# Reading a Minibinder's Interface with a DUF4287 Protein

The starting design is a 69-residue helical minibinder that lies across both strands and helices of its target, a DUF4287 domain-containing protein from Actinomycetes.

Target sequence: MVTSQNTAAIARATGRPWDAWLEELDGAGAREMDHPQIAGLAIARMPESLDNPGWWAQGVAVAYEQHHGMRVPGQTSDGMFQASASKTFRGTRDEAWAAWTELVADREEFNGVGLAQAPTTSETPKWRYWRVSLEDGTRVSVGVTPKGDERATVGLEHAKLGSPEEIDRWKPFWKALLAEL

Starting binder: QDLSPREIADFVEFQYANEDEEDGEGFVEEAMALLRKYLPKLMEQLEGVDPDFILEASAAYFRELAAQQ

The binder's first helix and the acidic loop after it rest on the target's strands and nearby Trp127. Its third and fourth helices meet the target's helical region around Trp55 and Trp56.

All structures and binding effects here are inferred by computation, not observed. Each mutant is made from the incumbent, the best design so far, and compared with it. Substitutions are always in the binder.

## 1. Phe14 to Leu, Val49 to Ala

Q: Are these substitutions predicted to improve or spoil binding?

A: Neither, so the incumbent stays. In the first helix, Leu14 keeps the target's Gly155 and Leu156 but loses Trp127 and Glu157. Loop residue Ala49 only grazes the target's Asn6, where valine packed. New contacts elsewhere, including the binder's Phe53 with the target's Trp55, may compensate.

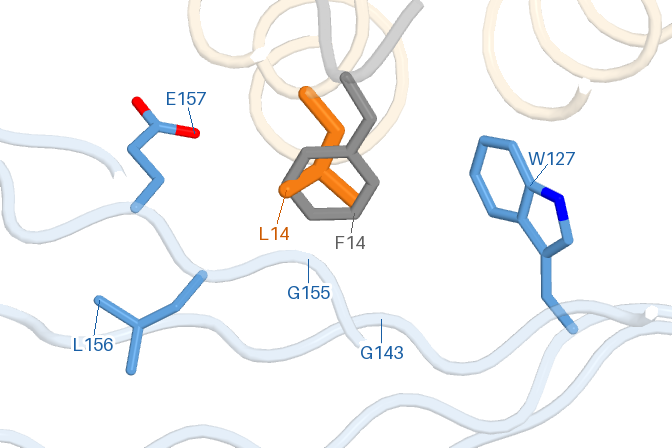
Phe14 to Leu, with the old side chain gray, the new one orange, and target residues including Trp127, Gly155 and Leu156 blue. These views use one predicted model apiece and draw its polar contacts as dashes; a bond that most other predictions lack is treated as absent in the text.

## 2. Asp23 to Asn, Phe53 to Leu

Q: True or false: this pair strengthens predicted binding.

A: False; it is essentially unchanged, and the incumbent stays. Loop residue Asn23 loses the salt bridge to the target's Lys147 but still hydrogen-bonds to Thr88, so the charge seems dispensable. In the fourth helix, Leu53 remains hydrophobic, keeping the target's Asn6 and trading Gly59 and Val62 for Ala63.

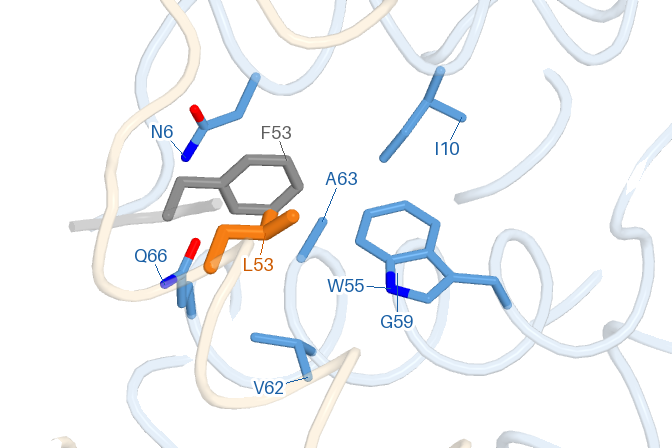
Phe53 to Leu near the target's Asn6, Gly59, Val62 and Ala63.

## 3. Phe11 to Leu, Glu13 to Arg

Q: With these substitutions, would you expect a stronger or weaker binder?

A: Weaker, in the prediction, so neither is kept. Phe11 packed against the target's Trp127, while Glu13 sat near the similarly charged Glu157. Arginine might seem a natural remedy, but the binder adopts a different pose, where neither new first-helix residue holds a steady contact.

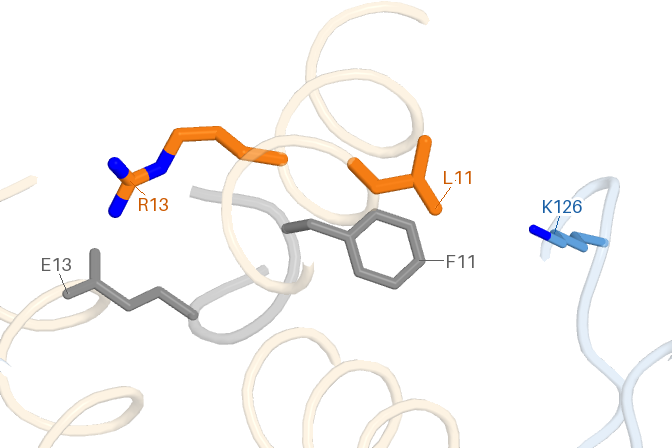
Glu13 to Arg and Phe11 to Leu with the target's Lys126, the old binder laid onto the new pose.

## 4. Asp23 to Leu, Phe27 to Thr

Q: Is modelled binding worse or better with this pair?

A: Far worse; the incumbent stays. Asp23 engaged the target's Thr88 and Lys147, and second-helix Phe27 lay against that same lysine. The pose changes, and both replacements lack lasting contacts. Removing polar and aromatic support together may unseat this region.

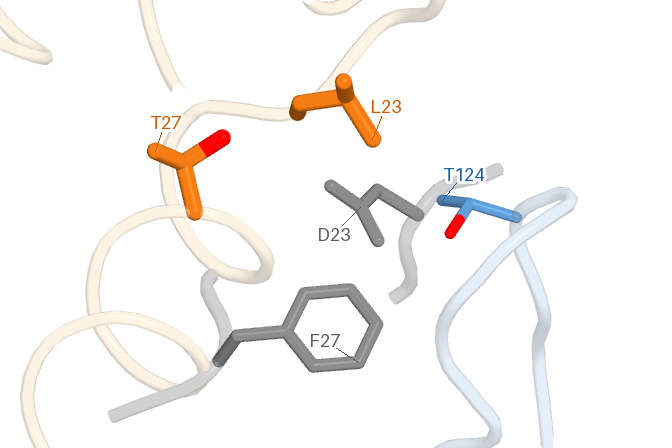
Asp23 to Leu and Phe27 to Thr with the target's Thr124, the old binder overlaid on the new pose.

## 5. Leu3 to Ala, Asp50 to Ala

Q: Do these substitutions tend to help or harm predicted binding?

A: They seem to do neither, and are dropped. Leu3 only brushed the target's Lys126, and Ala3 rests against Trp127. Position 50 skims the target's Asn6 either way. Both loop side chains probably contributed little.

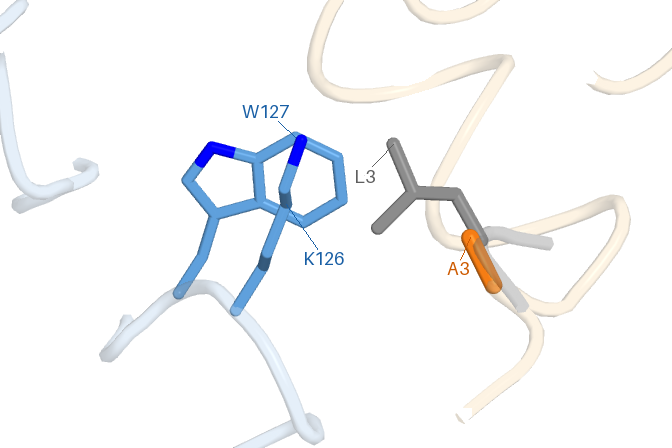
Leu3 to Ala beside the target's Lys126 and Trp127.

## 6. Phe11 to Arg, Leu42 to Pro

Q: True or false: this mutant is predicted to bind more strongly.

A: True, and it becomes the incumbent. In the third helix, Pro42 keeps the target's Trp55 and exchanges Trp56 for Asn52. Arg11 gives up the target's Trp127 and approaches Arg131, hardly an attractive pairing. However, the binder's Asp10 and Glu13 gain salt bridges to the target's Arg139, and its Phe14 reaches Tyr129. These indirect gains may explain the result, though neither substitution can be credited alone.

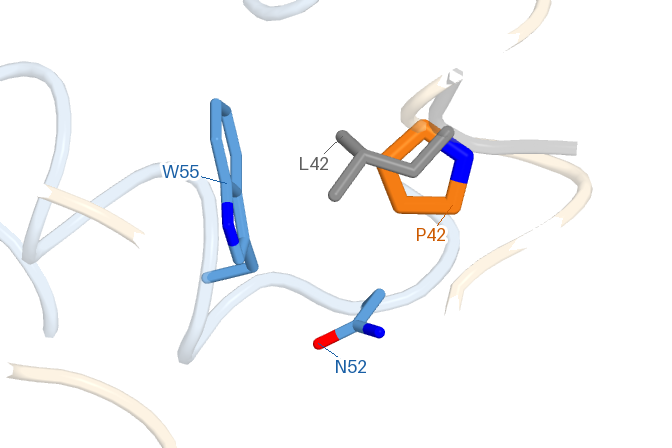
Leu42 to Pro by the target's Asn52 and Trp55, the old binder laid onto the new pose.

## 7. Glu30 to Asp, Gln45 to Gly

Q: Would you expect this pair to make a stronger or weaker binder?

A: Neither; predicted binding is comparable, and the incumbent stays. Second-helix Glu30 packed on the target's Trp127; Asp30 adds a hydrogen bond there and a salt bridge to Lys126. Third-helix Gly45 has no side chain to replace glutamine against the target's Trp56. Gain and loss may cancel.

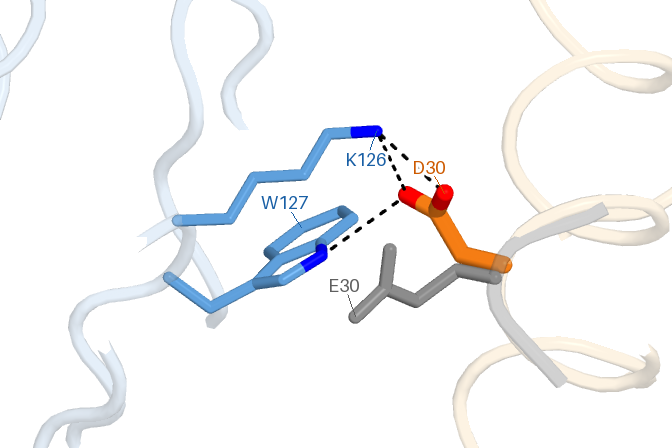
Glu30 to Asp beside the target's Lys126 and Trp127.

## 8. Asp23 to Glu, Gly48 to Ala

Q: Is predicted binding worse or better with these substitutions?

A: Much worse, so both are discarded. The longer Glu23 still touches the target's Lys147, but its salt bridge moves to Arg151. Loop residue Ala48 gains a backbone hydrogen bond to the target's Gln5, which glycine only brushed. Both salt bridges to the target's Arg139 disappear, suggesting a disturbance beyond the loops.

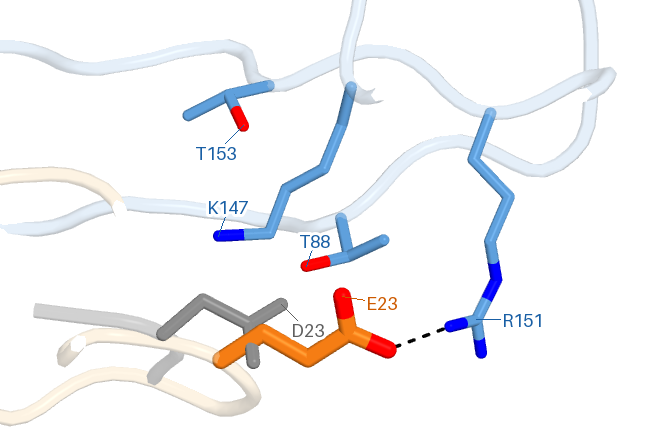
Asp23 to Glu near the target's Thr88, Lys147 and Arg151.

## 9. Arg6 to His, Leu46 to Tyr

Q: Should we expect these substitutions to improve or spoil binding?

A: Neither, by the prediction; the incumbent stays. First-helix His6 removes a positive charge near the target's Arg139 but finds no steady partner. Loop residue Tyr46 keeps the target's Trp55, loses Trp56 and hydrogen-bonds to Asn52, apparently an even trade.

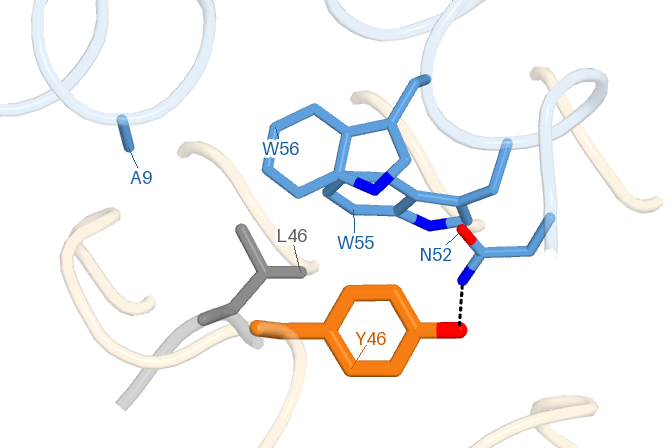
Leu46 to Tyr among the target's Asn52, Trp55 and Trp56.

## 10. Asp23 to Glu, Leu46 to Ile

Q: True or false: this pair strengthens modelled binding.

A: False; it gets far weaker, and the incumbent stays. Glu23 preserves the salt bridge to the target's Lys147, and Ile46 touches both tryptophans, as leucine did. These contacts hardly explain the drop, although the binder's Gln15 loses the target's Trp127 and Tyr129. Glu23 is common to this mutant and mutant 8, casting suspicion on its extra length.

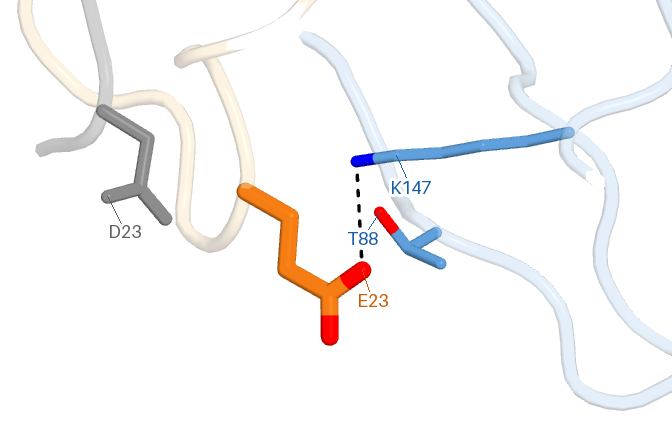
Asp23 to Glu by the target's Thr88 and Lys147, the old binder overlaid on the new pose.

## 11. Glu21 to Asp, Glu22 to Gln

Q: With these substitutions, would you predict a stronger or weaker binder?

A: Weaker, in the model, so neither is kept. In the acidic loop, Glu21 engaged the target's Ser84, Ala85, Ser86 and Lys171; the shorter Asp21 holds only Ser86. Neutral Gln22 loses a hydrogen bond to the target's Thr88 and a salt bridge to Lys147. Reach and charge may both matter.

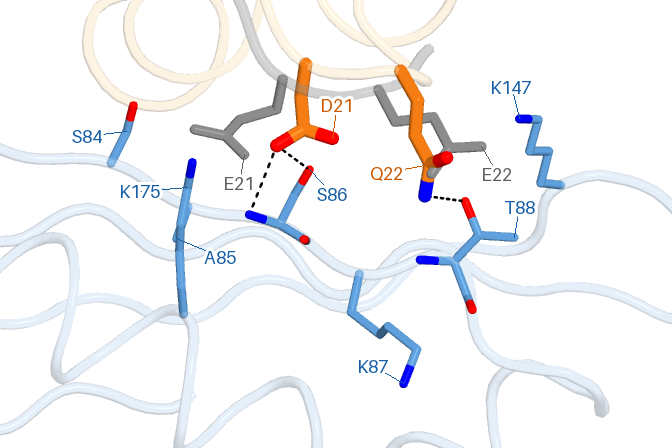
Glu21 to Asp and Glu22 to Gln near the target's Ser84, Ser86, Thr88 and Lys147.

## 12. Glu13 to Leu, Glu56 to Tyr

Q: Is computed binding worse or better with this pair?

A: Worse; the incumbent stays. Leu13 cannot keep glutamate's salt bridge to the target's Arg139. Fourth-helix Tyr56 still packs against the target's Val62, but merely leans on Arg71, where glutamate formed a salt bridge. These arginines probably prefer acidic partners.

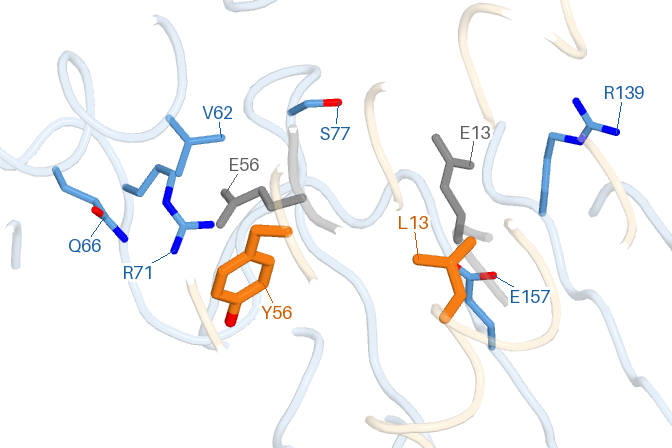
Glu56 to Tyr and Glu13 to Leu with the target's Val62, Arg71, Arg139 and Glu157.

## 13. Glu13 to Ser, Tyr61 to Lys

Q: Are these substitutions predicted to improve binding or spoil it?

A: They tend to spoil it, and are dropped. The pose shifts, and Ser13 loses the bridge to the target's Arg139. Fourth-helix Lys61 still contacts the target's Gly54, Trp55 and Gln58, but lacks tyrosine's ring and its hydrogen bond to Asn52. Either change could be responsible.

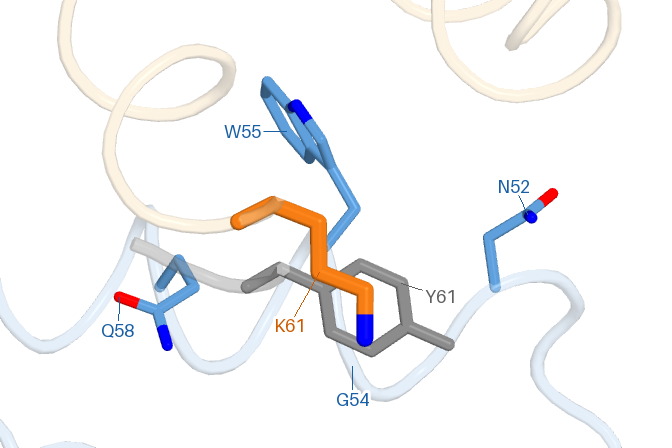
Tyr61 to Lys beside the target's Asn52, Gly54, Trp55 and Gln58.

## 14. Tyr16 to Phe, Phe53 to Lys

Q: True or false: this pair strengthens predicted binding.

A: False; it gets much weaker, and the incumbent stays. First-helix position 16 has no stable target contact either way. Phe53 covered the target's Asn6, Ile10, Gly59, Val62 and Ala63, whereas Lys53 keeps only Asn6. Since leucine was tolerated, the likely problem is a charge on this largely nonpolar patch.

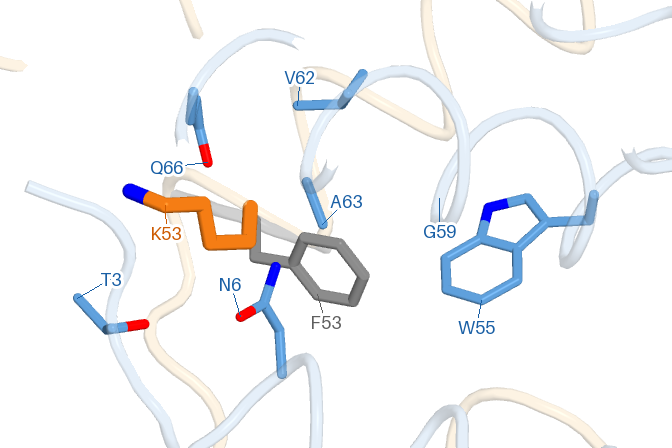
Phe53 to Lys near the target's Asn6, Gly59, Val62 and Ala63.

## 15. Asp23 to Lys, Gly48 to Phe

Q: Would you expect a stronger or weaker binder from these substitutions?

A: Far weaker, as modelled; the incumbent stays. Lys23 leaves the target's Lys147 for Ser86, while Phe48 gains a backbone hydrogen bond to the target's Gln5. Charge repulsion may contribute, but leucine and glutamate also accompanied large losses at position 23, suggesting that size and shape matter. Losing glycine's flexibility could hurt too.

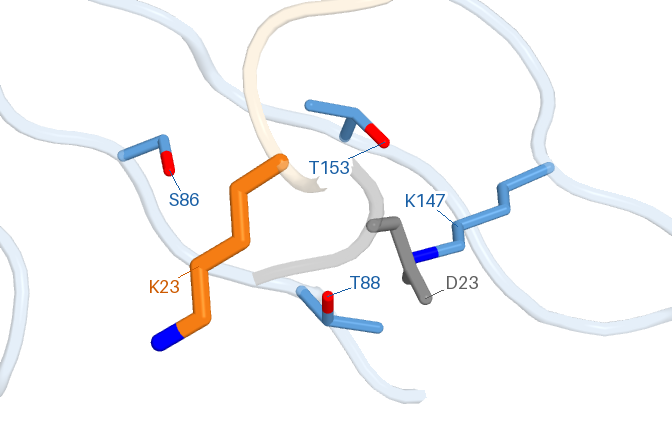
Asp23 to Lys near the target's Ser86, Thr88 and Lys147.

## 16. Asn18 to Leu, Pro42 to Val

Q: Is predicted binding worse or better with this pair?

A: Better, and this mutant becomes the incumbent. First-helix Asn18 only skimmed the target's strands, whereas Leu18 settles against Gly155, whose lack of a side chain plausibly leaves room for it. Val42 keeps proline's contacts with the target's Asn52 and Trp55, and may suit a helix better. Their separate contributions are unknown.

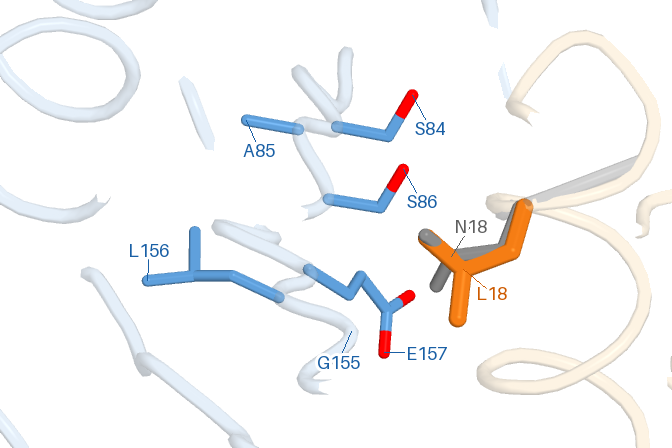
Asn18 to Leu among the target's Ser84, Ser86, Gly155 and Glu157.

## What the target wants

Mutant 16 is the best design overall, carrying Phe11 to Arg, Asn18 to Leu and Leu42 to Val. It is predicted to bind far better than the starting design, with a confidently modelled interface.

Final binder: QDLSPREIADRVEFQYALEDEEDGEGFVEEAMALLRKYLPKVMEQLEGVDPDFILEASAAYFRELAAQQ

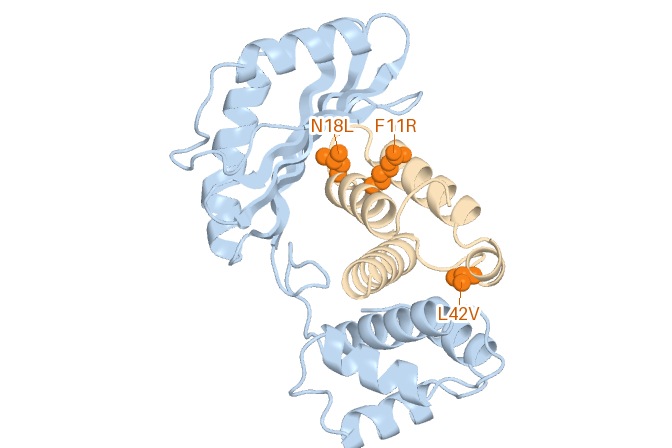
The final complex, target pale blue and binder pale orange, with side chains that differ from the start as orange spheres.

The predictions favor two hydrophobic contact areas, though paired substitutions leave individual preferences tentative. The binder's Phe14, Leu18 and Phe27 cover the target's strands and Trp127. Its Val42, Leu46 and Tyr61 gather around the target's Trp55, while position 53 needs a nonpolar side chain such as phenylalanine or leucine.

They also favor acids facing the target's basic residues: Asp10 for Arg139, Glu21 for Lys171, Glu22 for Lys147 and Glu56 for Arg71. Binder position 23 appears to want a short polar residue, aspartate or asparagine. Glu13 seems worth keeping, since every mutant replacing it fares worse, although its salt bridge is absent from the final model.

The predictions argue against longer or hydrophobic side chains at binder position 23, lysine at 53, and shortening or neutralizing the glutamates at 21 and 22. Replacing Gly48 is also suspect, though it is never tested apart from a change at 23.